Mutating a nanobody against a Photorhabdus DUF4279 protein

The target is a DUF4279 domain-containing protein from Photorhabdus, and the sequence used here may be just one domain of it. The site is a face of β-strands and adjoining loops, with a hydrophobic patch, several acidic side chains and a basic flank.

Target sequence: MTKSTVCVYFLISGDRLNPEDVTEKLAIQPTKYWVKGDPIPEKKRFRIDSCWLLSTGDEEFLDVGEQLGKILTLLQGKKKVLVKLADEYELDYQFNIVIKIEEGVKPAINLDKTMIKELDELKAGLDIDLYIYS

Starting nanobody (VHH): QLQLVESGGGLVQPGGSLRLSCEASGSISGIYRMAWYRQAPGKQRELVAWISRRGRTGYADSVKGRFTISRDNAKNTVYLQMNSLRPEDTAIYYCAALVLEDLDSDIHWGKGTPVTVSS

Predicted complex (target, then binder):
């Protein structure tokens, strides 16, 4: 990594999560998923929870709102389904913003009222993971 | 480096109460769930209670109605209120954090705090 990057992902987590059902009902292919009890490749351990992840990937954009907007656009029209899934499977929703800073080059972090409202309607948390490299 | 520091364990009589605390410090980014586990001598470590970032909670059947997990986000601290304690609750209680990093999850453990329930 020679340039700063921003990655945003939407995390669905829970012990009773059914990733195949989520994928089918959202009609969205996840970037990665696992189910509690799945073996972890190259390790002698098993998954202790279930997760479904949708990611933008690392981008050299310096605008967090743009990256979050991409995920929110994919979820447009899916709020009722997501609320139903959370109730059925006791799921938690979270947006993660991963910022990797190189050479002190910082992204803009701006979340407008529309984005904040969409996160609240999903009952989703927001977390910012900041990695500062010299 | 994520650090989890438990406190509040000790000796208590049956029917008594204890409140465990777990303070997270250091690299706390990426935590999406905190939990309490316990391990009695000769037994496997078992989940006691968990709390998500949104405040959803879950409990093992053996502790439902007696234990309450809660969090204080301002202090990065998770609590386990243990009421109506029984001898079978005797164990080392471990704080755990599930952390998401590079689209994968990992679990971080505290060092544990012993709880003894005996007459």

The structures and binding outcomes are all predictions, with no experimental measurements behind them. Numbering is sequential along each chain and follows no antibody scheme.

In the starting model, CDR1 and CDR2 face the target's acidic Asp15, Asp49, Asp92, Asp127 and Asp129. CDR3 lays hydrophobic side chains on target Tyr9, Leu11, Ile48 and Leu53, while its aspartates pair with lysines and arginines. Each candidate is made from the current lead and compared with it, beginning with this design.

1. Gly30→Arg in CDR1, with Leu100→Phe, Glu101→Arg and Ser105→Arg in CDR3, gives a much poorer predicted binder. No reliable pose emerges, so the new contacts are unknown. In the current lead, the Gly30 backbone hydrogen-bonds to target Asp127 and Asp129, and Leu100 sits on the hydrophobic patch. Added bulk or positive charge could disturb these contacts, but no single mutation can be blamed.

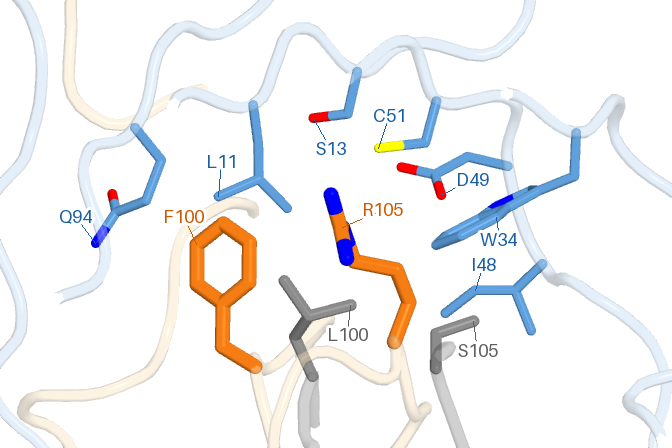
Ser105→Arg and Leu100→Phe, with old side chains in gray, new ones in orange, and target residues including Leu11, Trp34 and Ile48 in blue. In every panel, a dashed line is a polar contact in that particular model; a bond that most other predictions lack is treated as absent in the text.

2. With Asp104→Leu in CDR3, predicted binding is reduced. The aspartate forms salt bridges with target Lys32 and Arg47, whereas leucine only grazes Lys32. The bridge from nanobody Arg56 to target Asp92 also disappears. The likely cost is removing a negative charge from a basic neighbourhood.

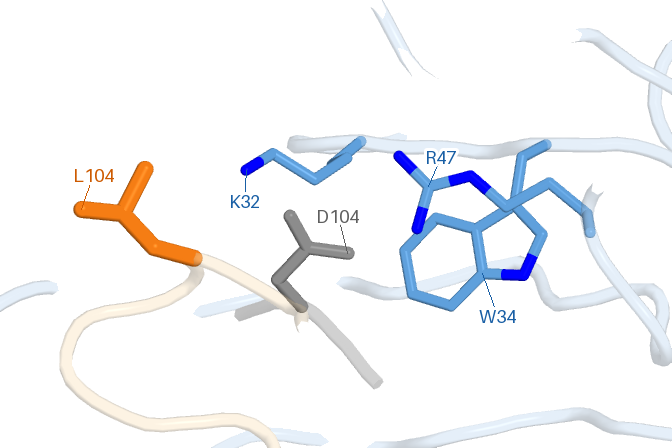
Asp104→Leu beside target Lys32, Trp34 and Arg47.

3. The candidate carrying Tyr32→Ala, Trp50→Leu, Arg56→Pro and Ser105→Ala, spread over all three CDRs, is expected to be a much weaker binder. It cannot be placed on the target with confidence. Plausible causes include losing the tyrosine ring that covers target Leu11, Ser13, Asp49 and Cys51, and the arginine that pairs with target Asp92.

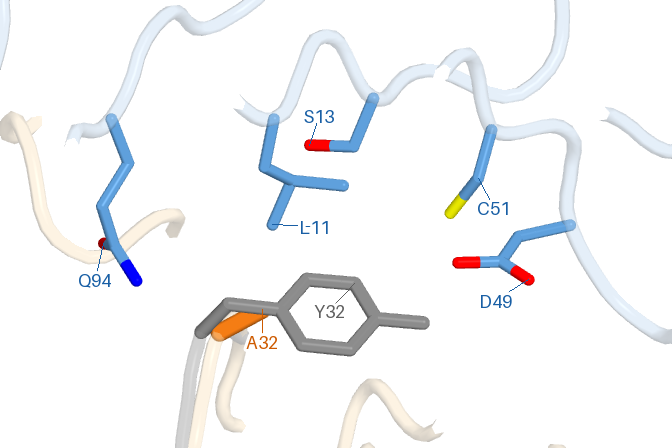
Tyr32→Ala, with the variant laid onto the earlier pose, near target Leu11, Ser13, Asp49 and Cys51.

4. Tyr32→Arg in CDR1 leaves predicted binding essentially unchanged. Arginine still lies against target Leu11, hydrogen-bonds to Ser13 and replaces the tyrosine's hydrogen bond to Asp49 with a salt bridge. A long side chain with a hydrogen-bonding tip seems able to stand in for the ring. The current lead keeps its tyrosine.

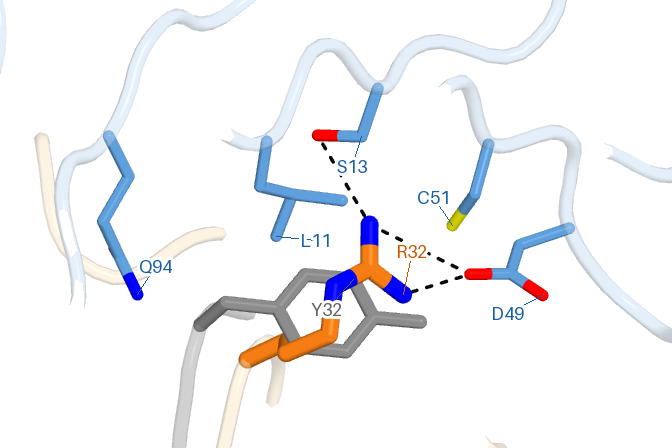
Tyr32→Arg among target Leu11, Ser13, Asp49 and Cys51.

5. Asp102→Lys, a charge reversal in CDR3, makes neither a better nor a poorer predicted binder. The salt bridge to target Lys100 is lost, and the new lysine only brushes target Tyr9. Either that bridge matters little, or new packing compensates: nanobody Tyr37 now meets target Ile48, and nanobody Arg54 meets target Gly125. The mutation is not kept.

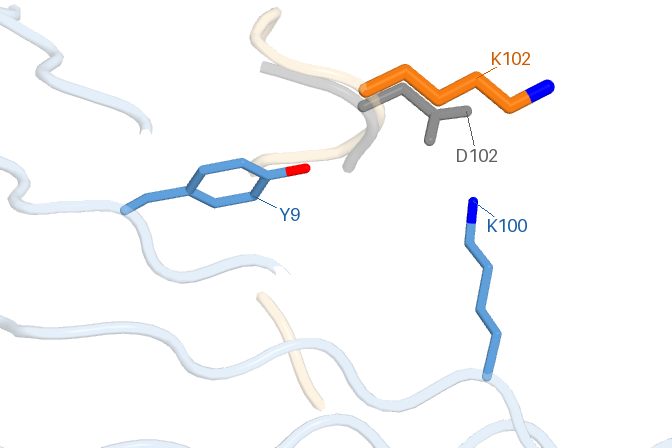
Asp102→Lys with target Tyr9 and Lys100.

6. Gly30→Glu yields a poorer predicted binder. The glutamate hydrogen-bonds to target Tyr131, but the backbone bonds to Asp127 and Asp129 are gone, as is the bridge from nanobody Arg56 to target Asp92. A carboxylate is probably unwelcome beside this acidic strand.

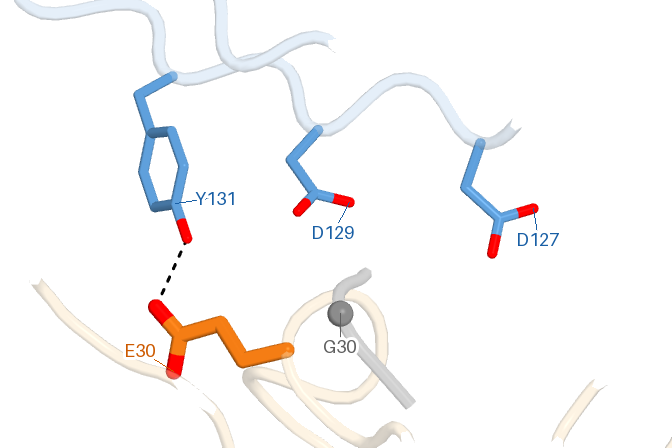
Gly30→Glu near target Asp127, Asp129 and Tyr131.

7. After Leu100→Ile in CDR3, predicted binding is improved. Leucine contacts target Tyr9, Leu11 and Leu53, while isoleucine contacts Tyr9 and Trp34. Branching closer to the backbone may suit the shape of this patch, although the contacts alone do not explain the gain, and nanobody Leu103 even loses its backbone bond to target Lys32. This candidate becomes the current lead.

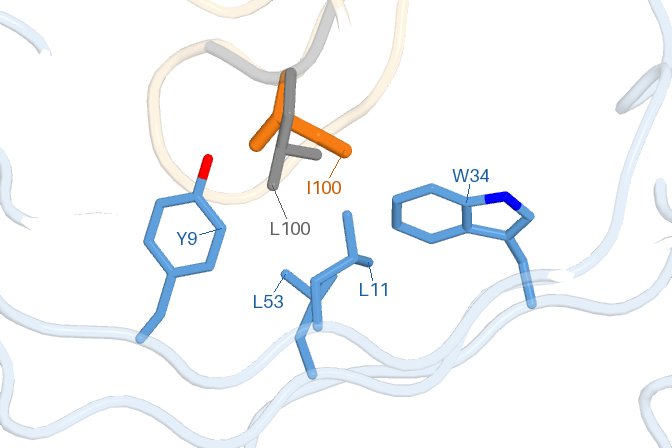
Leu100→Ile against target Tyr9, Leu11, Trp34 and Leu53.

8. Leu98→Lys, near the base of CDR3, is expected to give a far weaker binder. Leucine rests against target Ile48 in the current lead, and the lysine variant finds no dependable pose. Holding a charge against that hydrophobic side chain may be too costly, even with target Asp49 nearby.

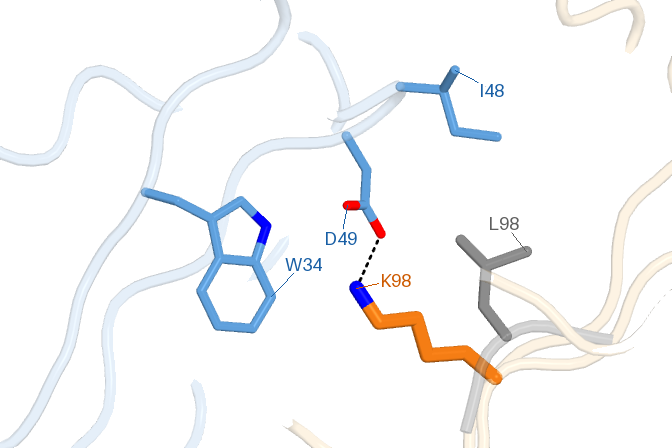
Leu98→Lys with target Trp34, Ile48 and Asp49.

9. Ser105→Tyr in CDR3 produces a better predicted binder. Serine touches target Trp34 and hydrogen-bonds to Arg47, whereas the ring spreads across Trp34, Ile40 and Arg47, and this broader packing probably helps. CDR1 also readjusts: its Ser29 gains a hydrogen bond to the backbone of target Leu130, while its Arg33 loses a salt bridge to target Asp15. Tyr105 joins Ile100 in the current lead.

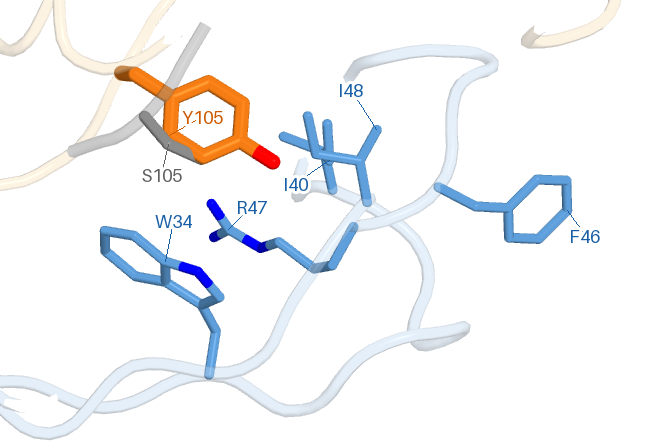
Ser105→Tyr beside target Trp34, Ile40 and Arg47.

10. Predicted binding is reduced by Arg53→His in CDR2. Arginine forms salt bridges with target Asp127 and Asp129, but the shorter, largely neutral histidine lies against Gln94 instead. Losing hold of the acidic strand is the likely penalty.

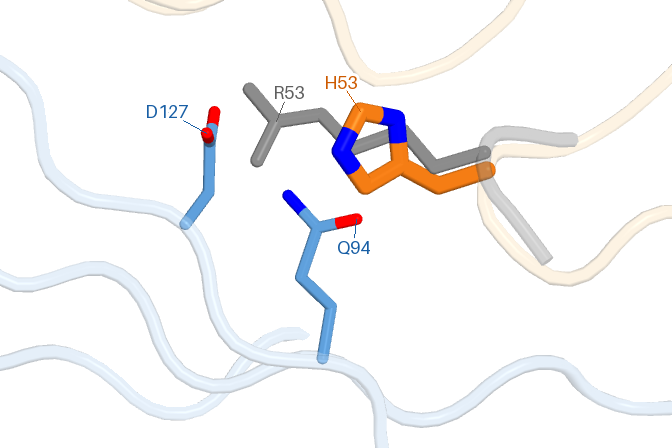
Arg53→His, with the old binder laid onto the new pose, near target Gln94 and Asp127.

11. Together, Ser29→Pro, Leu98→Val, Leu103→Tyr and Asp104→Pro make a much poorer predicted binder. The nanobody shifts on the target. Valine keeps contact with target Ile48, but Pro29 lacks the serine's hydrogen bonds, Tyr103 leaves the leucine's seat on target Tyr9, Leu53 and Ser55, and Pro104 cannot pair with target Lys32 and Arg47. That loss echoes candidate 2, though any of these changes could contribute.

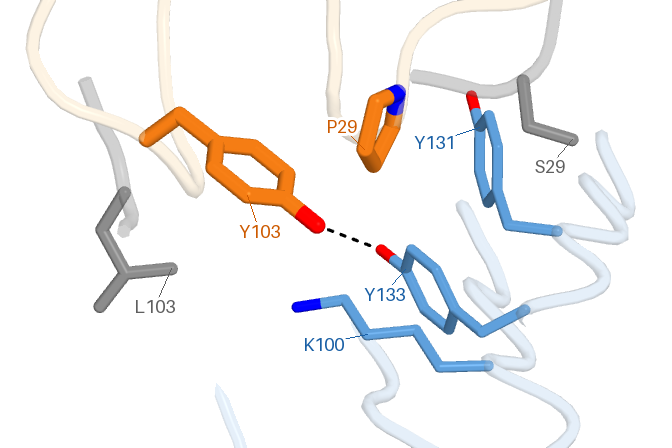
Leu103→Tyr and Ser29→Pro, with the old binder laid onto the new pose, alongside target Lys100, Tyr131 and Tyr133.

12. The combination of Arg53→Asn, Arg54→His, Leu98→Gly and Tyr105→Asn is expected to be a stronger binder. CDR2 gives up the salt bridges of both replaced arginines, but Asn53 and His54 each hydrogen-bond to target Asp127, and the histidine lies over target Gly125 and Leu126. Gly98 hardly reaches target Ile48. Asn105 loses target Ile40 but stays against Trp34 and Arg47, adding a hydrogen bond to Trp34. Nanobody Arg33 also regains its bridge to target Asp15. The smaller side chains may let the loops settle better, although the credit belongs to the set. All four mutations pass into the current lead.

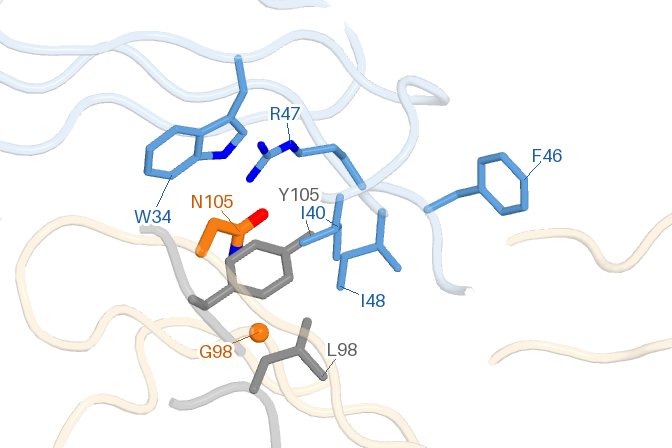
Tyr105→Asn and Leu98→Gly with target Trp34, Ile40, Arg47 and Ile48.

13. With Ile100→Trp, predicted binding is sharply reduced. The indole still touches target Leu11 and Trp34, exchanging Leu53 for Cys51, but nanobody Tyr32 loses its packing against target Leu11 and Ser13. The large ring appears to crowd its CDR1 neighbour off their shared patch.

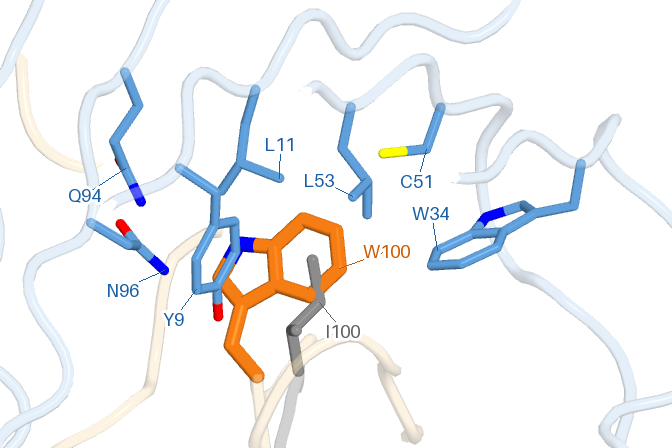
Ile100→Trp among target Leu11, Trp34, Cys51 and Leu53.

14. Predicted binding is about the same after Gly30→Ala. In the current lead, the glycine only skims target Asp129 and Tyr131, and alanine does likewise. There seems to be room for a methyl group but nothing to gain from it. Other contacts shuffle, including loss of the bond from nanobody His54 to target Asp127. Glycine stays.

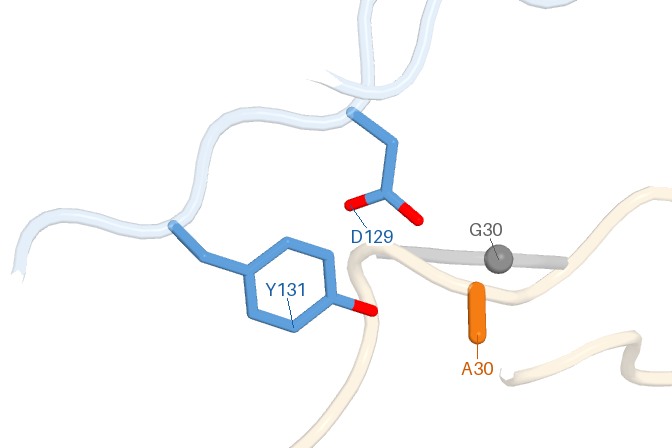
Gly30→Ala near target Asp129 and Tyr131.

15. His54→Arg, Arg56→Tyr, Leu103→Gly and Asn105→Ser give a far poorer predicted binder. New hydrogen bonds do form: Arg54 reaches the backbone of target Leu122 and Lys123, Tyr56 reaches target Ala86 and Asp87, and Ser105 reaches target Arg47. However, nanobody positions 53 and 54 both release target Asp127, and Gly103 keeps only a backbone bond to target Lys32, with none of the leucine's packing. These losses may outweigh the gains, but their effects cannot be separated.

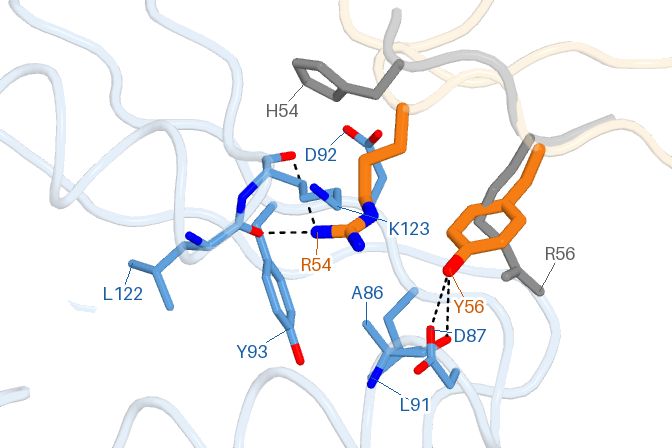
His54→Arg and Arg56→Tyr, with the old binder laid onto the new pose, near target Ala86, Asp87, Asp92, Leu122 and Lys123.

16. A candidate with His54→Arg, Arg56→His, Ile100→Phe and Asn105→Glu is expected to be a much weaker binder. Arg54 pairs with target Asp92, and Glu105 with target Lys32 and Arg47, but the whole nanobody moves. Phe100 leaves target Trp34 and Leu53 for Tyr9, Asn96 and Val98, His56 lacks the bond to the target's Leu91 backbone, and nanobody Tyr32 loses its bond to target Asp49. Aromatic bulk at position 100 is again a suspect, though it is not tested alone here.

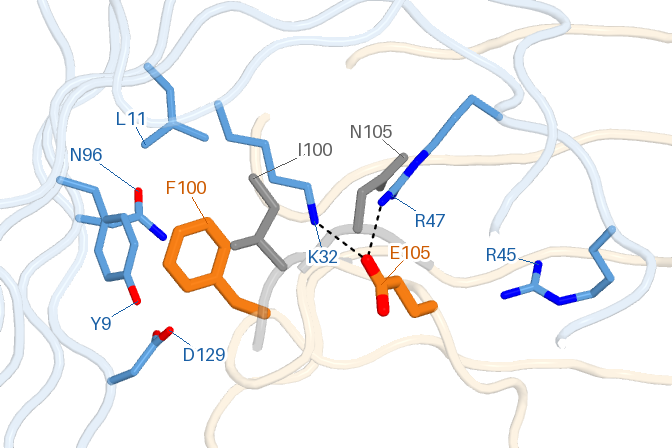
Ile100→Phe and Asn105→Glu with target Tyr9, Leu11, Lys32, Arg47 and Asn96.

17. For Gly30→Arg, His54→Gly, Leu103→Met and Asn105→Ser, predicted binding is reduced. Methionine and serine preserve most of their predecessors' contacts, and Arg30 makes only glancing contact with target Tyr131. Gly54 loses the histidine's hold on target Gly125, Leu126 and Asp127, which is the most visible cost, though not a proven cause.

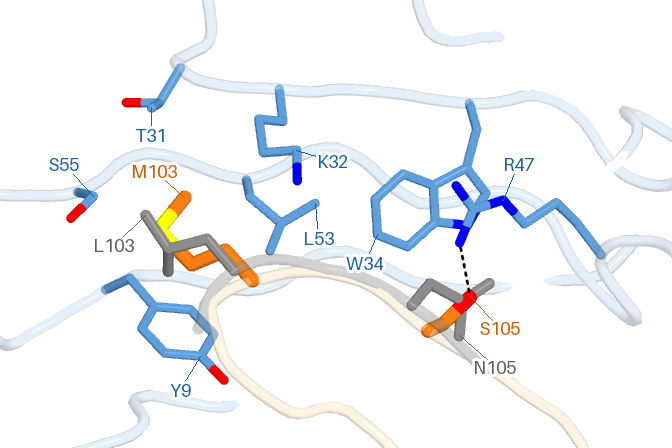
Leu103→Met and Asn105→Ser beside target Tyr9, Lys32, Trp34, Arg47 and Leu53.

The best design overall is candidate 12, a far better predicted binder than the start, with a confidently modelled interface. Its net mutations are Arg53→Asn, Arg54→His, Leu98→Gly, Leu100→Ile and Ser105→Asn.

Final nanobody: QLQLVESGGGLVQPGGSLRLSCEASGSISGIYRMAWYRQAPGKQRELVAWISNHGRTGYADSVKGRFTISRDNAKNTVYLQMNSLRPEDTAIYYCAAGVIEDLDNDIHWGKGTPVTVSS

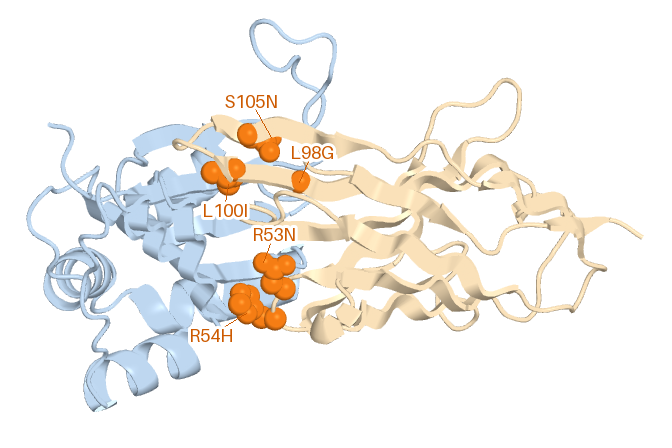
The whole final complex, with the target in pale blue, the nanobody in pale orange and side chains that differ from the start as orange spheres.

On the target's hydrophobic patch, the predictions favor medium-sized aliphatic side chains: nanobody Ile100 against target Leu11, Trp34 and Leu53, and nanobody Leu103 against target Tyr9 and Leu53. Beside them, nanobody position 32 suits tyrosine or arginine, which can both cover target Leu11 and bond to Asp49.

Toward the acidic residues they favor hydrogen-bond donors, which need not be charged. Nanobody Asn53 and His54 engage target Asp127, Ser52 and Arg56 sit at target Asp92, and Arg33 pairs with target Asp15 and Asp49. On the basic flank they favor keeping nanobody Asp104, with Asp106 making further salt bridges, whereas Asp102 appears replaceable. Nanobody position 105 suits a side chain that lies against target Trp34 and Arg47, either tyrosine or, with its accompanying mutations, asparagine.

The changes to avoid in the nanobody are tryptophan and possibly phenylalanine at 100, lysine at 98, glutamate at 30, and those that detach CDR2 from target Asp127. New polar contacts are not predicted to rescue candidates that also disrupt the central packing.